# Designing a minibinder against an Owenweeksia hongkongensis tetratricopeptide repeat protein

The binder covers one face of a target helix, the short loop leading into it, and a nearby patch of isoleucine, leucine and glycine. This surface, on a tetratricopeptide repeat protein from Owenweeksia hongkongensis, mixes hydrophobic side chains with polar groups and exposed backbone. The binder is a helical protein of 92 residues that meets it with helices 1 and 2.

Target sequence: MKNWLYVLLVSVFAFLNSNTAWCQNAVELGDLYEQLSGESEEGLALLLEKIGEPDNNRERASKGVLLMKFAAFQSGPGDKLSTFKEGHTLLENAISKEPENSEYLFFRLLIQENAPRILGYSDNIEADASKIRESYNGLSQELKNAILAYSKTSKALNSEDLD

Starting binder sequence: HLSEEEREALIEKEKGDVVNLAKDIKKSSKELRRLIAAAKAAGGGDKEKIAAVKRELKYLIRKIIVFLIYTIQFIRESPGHAEDLFKDIAKV

Modelled complex:
């Protein structure tokens, strides 16, 4: 009797996981920006699983910034550094393909302003902030909202300069 | 206030973190040599390959720094386990 219940539960779990992954094929902008502003390990892990292997440059940039935030939740210092490096590589590769993309520069600014000093990842803060300010009025409303919310705690982005 | 079992589990985790950093350093050193060879094979003008070399080197240096910090902290906090740590590192 317990063996049949175990088999049923495992089968239902596998079926639900398969259907859930199939039904959630793309990362929505709202979900991404919510996780960037928060500190949810589960939320970050869910979005990273949804992306999997990036299919386009935006997914590459999104996975990059999510991995760099997710690094804080890794169990040991080696895994923290390796996860951060993977995210750093993905984001820089995405920026190299679209160097003027203000969304990707916003991702880099968000990480570089908040990364531990030992990582030495802070070289682009002022340049990225300047580009974001210059482009702000032409950005999508959802990206504008995310940038404006972050500007309230950012030193490089001043909310007075966004308008 | 930790029990003896909880304290021993923490010591094993901290030792494991140091040993895993040593393994990561060995792996990163091998990867760095591979990336340097690839950049040389491309003639030194491939900016993407050069950037990969620089990034790997920066993270290798960071891993070494963190490894040293964690090793020193472990020896200071758990001196009776230092010999076991060095034996485990030597196996890497």
């Amino acid at each position: 009797m317990k063996n049949w219940l175990y088999v049923l539960l495992v089968s239902v779990f596998a079926f639900l996981n398969s259907n859930t992954a199939w039904c959630q094929n793309a990362v929505e902008l709202g979900d991404l920006y919510e996780q960037l502003s928060g500190e949810s390990e589960e939320g970050l892990a869910l979005l990273l699983e949804k992306i999997g292997e990036p299919d386009n440059n935006r997914e590459r940039a999104s996975k990059g910034v999510l991995l760099m935030k997710f690094a804080a939740f890794q169990s040991g210092p080696g895994d923290k550094l390796s996860t951060f490096k993977e995210g750093h590589t993905l984001l820089e590769n995405a920026i190299s393909k679209e160097p003027e993309n203000s969304e990707y520069l916003f991702f880099r600014l968000l990480i570089q302003e908040n990364a531990p000093r030992i990582l030495g990842y802070s070289d682009n803060i002022e340049a990225d902030a300047s580009k974001i300010r210059e482009s702000y009025n032409g950005l999508s409303q959802e990206l504008k909202n995310a940038i404006l919310a972050y500007s309230k705690t950012s030193k490089a982005l001043n909310s007075e300069d966004l308008d | 206030h930790l029990s003896e079992e909880e304290r021993e589990a923490l010591i094993e985790k901290e030792k494991g973190d140091v040993v895993n950093l040593a393994k990561d350093i060995k792996k990163s050193s091998k990867e760095l040599r591979r990336l340097i060879a690839a950049a040389k094979a491309a003639g030194g003008g491939d900016k993407e390959k050069i950037a990969a070399v620089k990034r790997e080197l920066k993270y290798l240096i960071r891993k070494i720094i963190v490894f040293l910090i964690y090793t020193i902290q472990f020896i200071r906090e758990s001196p009776g386990h230092a010999e076991d740590l060095f034996k485990d590192i030597a196996k890497v």

Every structure here is a model, and every binding outcome is a prediction drawn from it rather than a measurement. Each variant is built on, and compared with, the current lead, which is initially the starting binder.

## Around target K85 and P77

E56M replaces a glutamate on binder helix 2 that forms a salt bridge with target K85. The binder's predicted grip is thereby greatly loosened, and the model cannot place it reliably. Methionine has a similar reach but no charge, so the lost ion pair is the likely cause. The mutation is dropped.

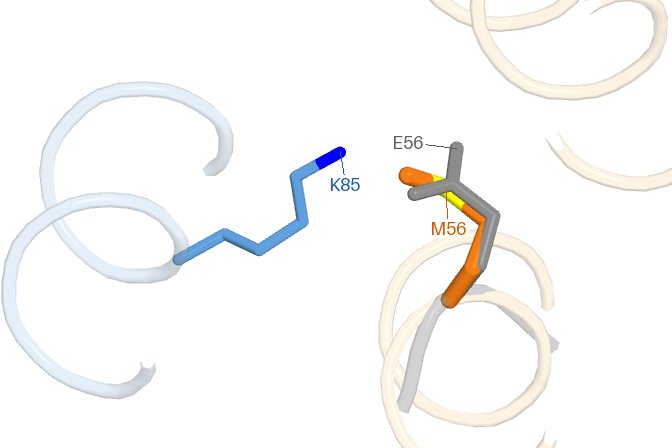
E56M is laid onto the earlier design's pose beside target K85, with the old side chain gray, the new one orange and target residues blue. The close-ups each come from a single predicted structure, whose polar contacts are dashed; the text counts only contacts that most of the models share.

E56W puts a large aromatic ring at the same salt-bridging position. Where this mutation is made, predicted affinity falls steeply, again without a dependable binding pose. A flexible hydrophobic residue and an aromatic one fare alike, which suggests that target K85 needs a charged partner here. E56 stays.

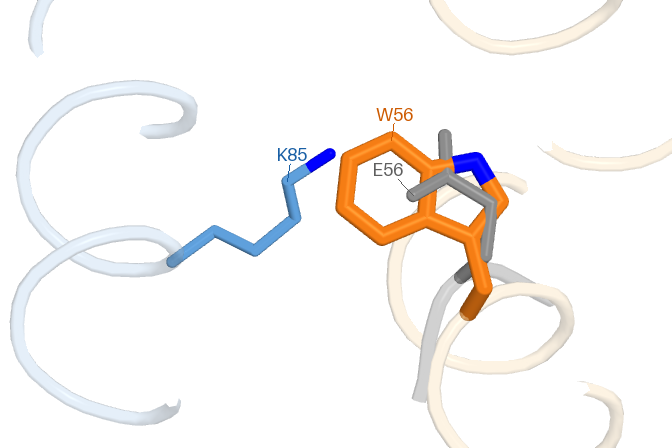
E56W is laid onto the earlier design's pose next to target K85.

D17N+E48M+Y59I changes three binder positions. D17 rests against target P77, E48 only grazes target S96, and Y59 lies across target F84, K85 and H88, hydrogen bonding to the histidine. In this variant, predicted recognition of the target is far poorer, and no trustworthy pose emerges. Y59I is a plausible cause, since isoleucine has neither the broad ring nor the hydroxyl, but its effect is not isolated. None of the three is kept.

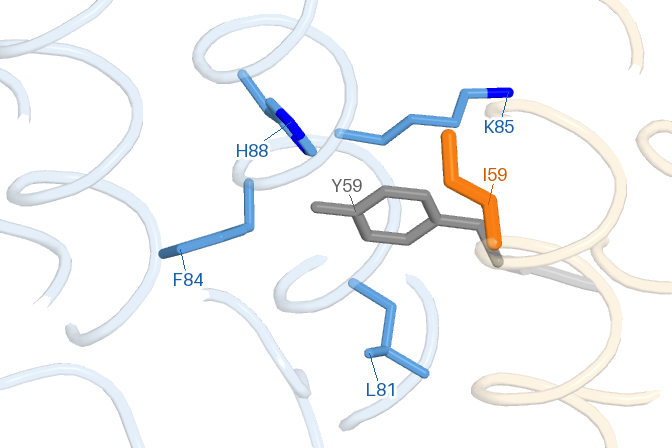
Y59I is laid onto the earlier design's pose among target L81, F84, K85 and H88.

D17L+E48Q+K63G alters the same contacts with target P77 and S96, along with binder K63, which touches target L81 and hydrogen bonds to S82. The modelled hold on the target weakens sharply, leaving the binder's placement uncertain. Glycine removes the side chain and tends to destabilize helices, so K63G is a reasonable suspect, though the other mutations may contribute. The starting binder remains the current lead.

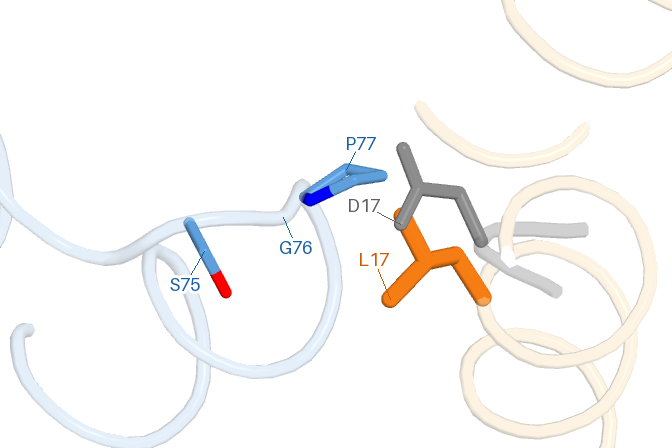
D17L is shown with target S75, G76 and P77.

## Along binder helix 2

R55L replaces a binder arginine that lies against target H88 and T89. Predicted affinity climbs, and this variant becomes the current lead. Leucine keeps both contacts, while binder I65 comes to touch target I118 and binder K63 loses its hydrogen bond to target S82. The position probably needs only nonpolar surface, which leucine supplies without putting a positive charge near target K85.

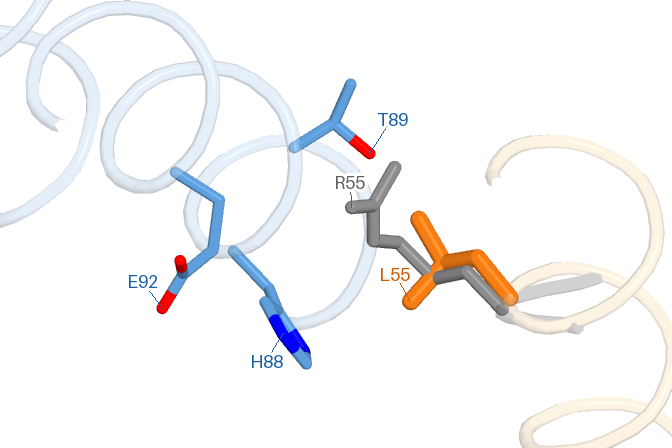
R55L is shown with target H88, T89 and E92.

R62I replaces a binder arginine that touches target L119 and hydrogen bonds to its backbone. Recognition of the target is predicted to be better, and R62I joins R55L in the current lead. Isoleucine contacts both target L81 and L119, while binder K58 now hydrogen bonds to the backbone of target L119 and G120. The likely advantage is a division of labor, with a hydrophobic residue between the leucines and a neighboring lysine serving the backbone.

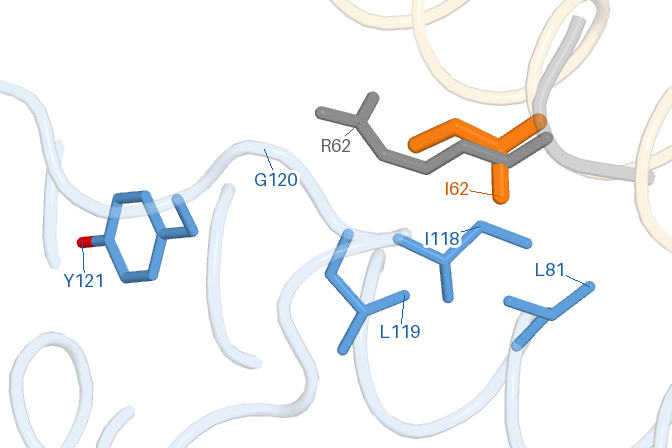
R62I is shown with target L81, I118, L119, G120 and Y121.

Y70L alters a binder tyrosine that sits against target P77. The computed grip stays about as it was. Leucine still meets the proline, binder E56 nestles against target K85, and binder K63 regains its hydrogen bond to target S82. Nonpolar contact with P77 apparently does not require a ring. The current lead keeps Y70.

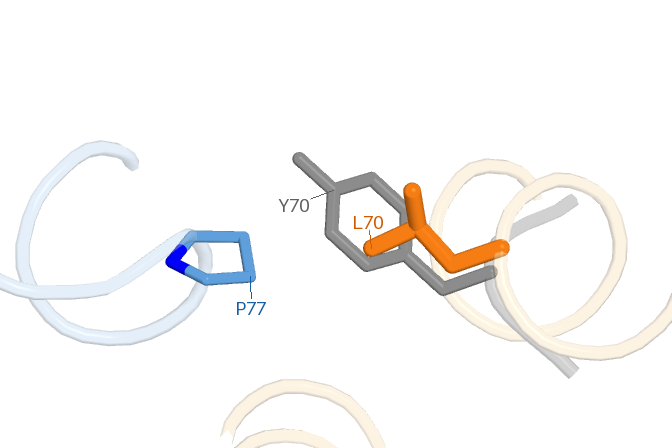
Y70L is shown beside target P77.

K63Y+E83K+I89L combines a mutation at binder K63, which touches target L81, with two on binder helix 3, where neither residue has a lasting target contact. With these mutations, predicted affinity rises, and all three enter the current lead. Y63 lies against target L81 and hydrogen bonds to S82, while binder L55 loses touch with target T89. Binder K83 and L89 remain off the interface. Tyrosine's ring and hydroxyl plausibly suit the adjacent leucine and serine, but the gain belongs to the set, since helix 3 could act indirectly.

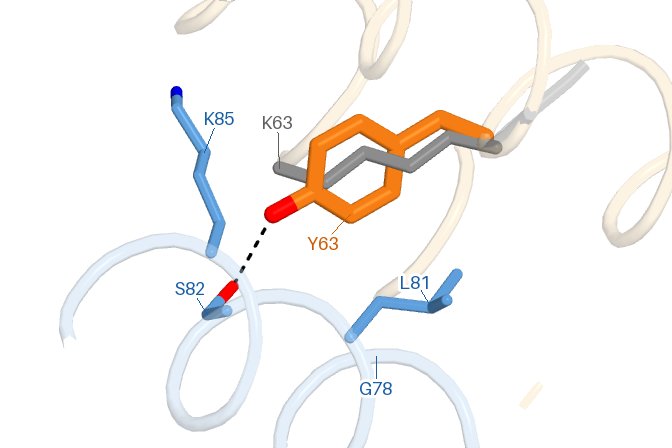
K63Y is shown with target G78, L81, S82 and K85.

## Binder helix 1 and its neighbors on helix 2

D24M changes an aspartate on binder helix 1 that only brushes target G78 and S82. Modelled recognition is essentially intact. Methionine settles against G78 and binder L55 regains target T89. However, binder L21 leaves G78, L55 leaves target K85, and binder Y63 loses its hydrogen bond to S82. The gains and losses may simply cancel, and the mutation is not adopted.

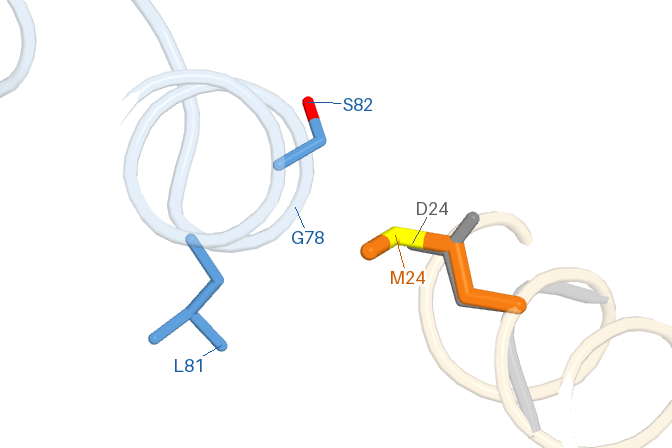
D24M is shown with target G78, L81 and S82, with the old binder laid onto the new pose.

D24N swaps the same lightly engaged aspartate for its neutral amide. The predicted grip is again about unchanged. Asparagine forms a hydrogen bond to the backbone of target G78, but an exposed bond of this kind may do little more than replace one to water. D24 stays.

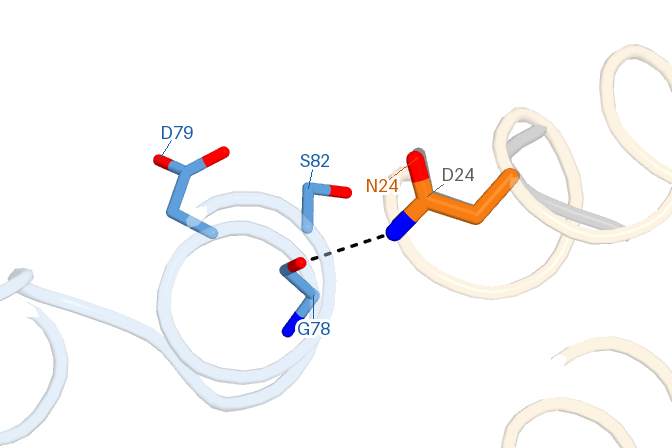
D24N is shown with target G78, D79 and S82.

K13Q+Y59D+Y63V alters binder K13, which hydrogen bonds to the backbone of target S75, and two binder tyrosines. Y59 covers target F84, K85 and H88, and Y63 meets target L81 and S82. Where these mutations are made, predicted affinity plunges, and the model finds no convincing arrangement. Losing both rings probably strips much of the central packing, and aspartate brings a charge near F84, though individual effects cannot be separated. The variant is set aside.

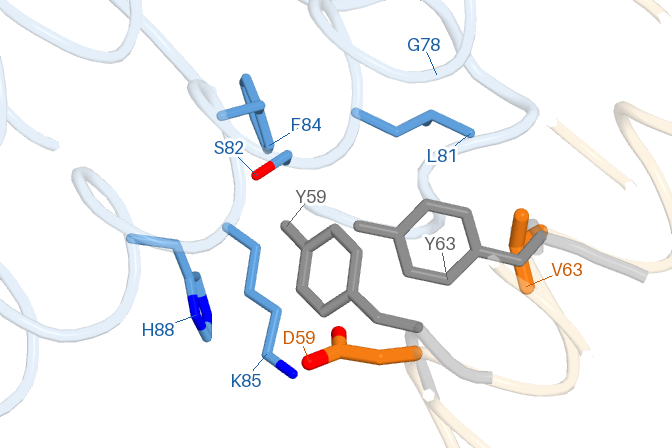
Y59D and Y63V are shown with target G78, L81, S82, F84, K85 and H88.

L55F enlarges the binder leucine that now touches target K85 and H88. In this variant, computed recognition is much the same. Phenylalanine keeps those contacts and reaches target T89, and binder I65 meets target I118. Meanwhile, binder K58 loses contact with H88 and binder Y59 with target F84. The larger ring seems to gain surface at its neighbors' expense, and L55 is retained.

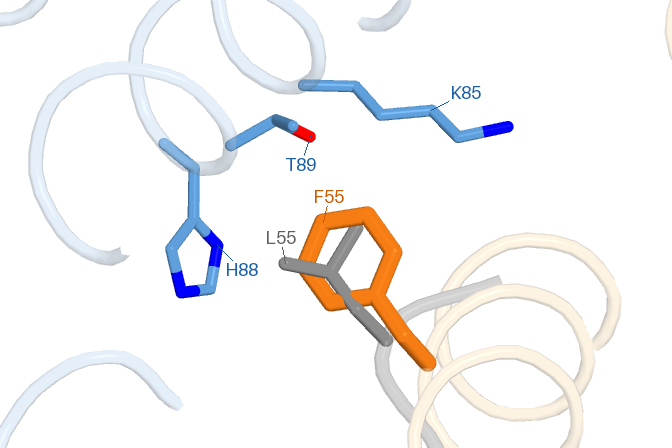
L55F is shown with target K85, H88 and T89.

K13S shortens the binder lysine that hydrogen bonds to the backbone of target S75. The binder's expected hold is about the same. Serine makes no persistent target contact, so that bond appears dispensable. This also points toward the tyrosine mutations as the source of the loss in K13Q+Y59D+Y63V, although glutamine is not tested alone. K13 stays.

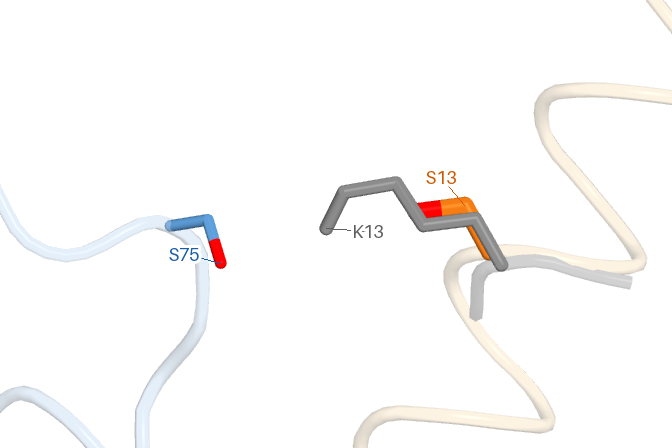
K13S is shown near target S75.

D17W places a bulky ring where the binder's aspartate touches target P77. Predicted affinity is roughly preserved. Tryptophan spreads over target S75, G76 and P77, while binder K13 loses its bond to S75. Covering more of this loop seems to bring little benefit. The tolerance hints that position 17 is not the main problem in the earlier triple variants, though those use other residues and an earlier lead. D17 is kept.

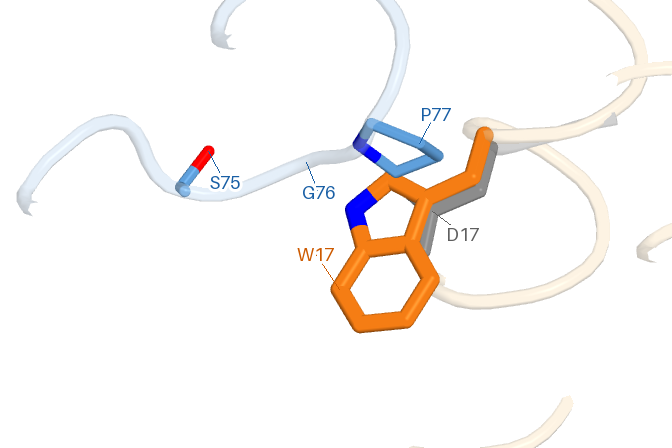
D17W is shown with target S75, G76 and P77.

E48M, this time alone, changes a binder glutamate that has no stable target contact in the current lead. Recognition is predicted to remain about level. Methionine just skims target S96, probably too lightly to matter, and is not carried forward. This adds to the suspicion on Y59I in D17N+E48M+Y59I without proving it.

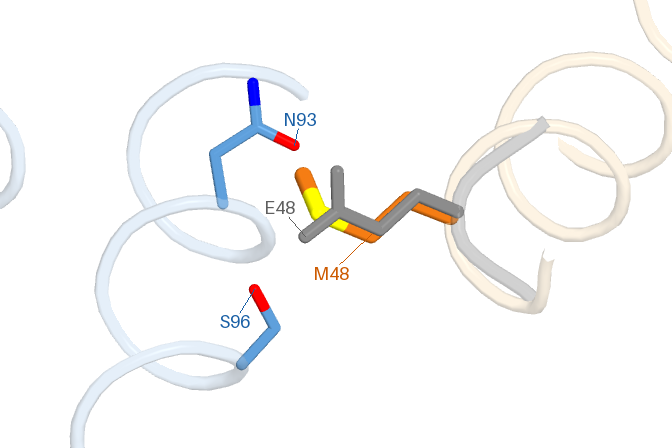
E48M is shown with target N93 and S96.

## The resulting complex

The best design carries R55L+R62I+K63Y+E83K+I89L. It is predicted to bind far better than the starting binder, and its interface is modelled with confidence.

Final binder sequence: HLSEEEREALIEKEKGDVVNLAKDIKKSSKELRRLIAAAKAAGGGDKEKIAAVKLELKYLIIYIIVFLIYTIQFIRESPGHAKDLFKDLAKV

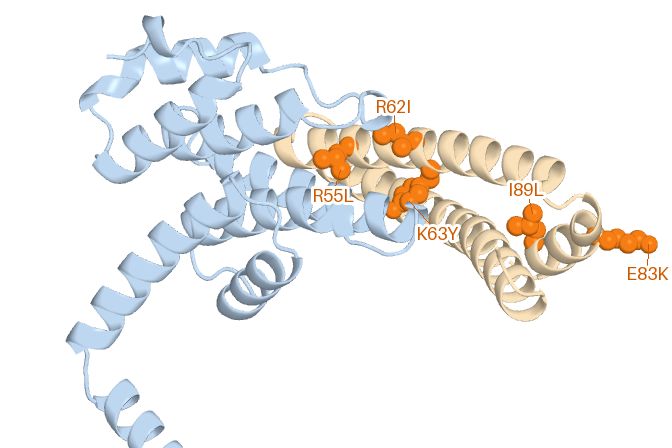
The whole final complex shows the target in pale blue and the binder in pale orange, with side chains that differ from the start as orange spheres.

## What this target wants

The predictions favor an interface carried by binder helix 2. Keep glutamate at binder position 56 to pair with target K85. Use hydrophobic residues in place of arginine at 55, against target H88, and at 62, between target L81 and L119, with binder K58 available to bond to the backbone of L119 and G120. Tyrosine is favored at binder 59, across target F84, K85 and H88, and at 63, beside target L81 and S82, though the evidence for both comes from combined mutations. Binder V66 adds nonpolar contact with target L81, while binder L21 and either tyrosine or leucine at 70 cover target P77.

The models argue against hydrophobic replacements for binder E56 and, less directly, against smaller residues at 59 and 63. Binder positions 13, 17, 24 and 48 tolerate the single mutations tried, but extra contacts there, like extra bulk at 55, bring no predicted gain.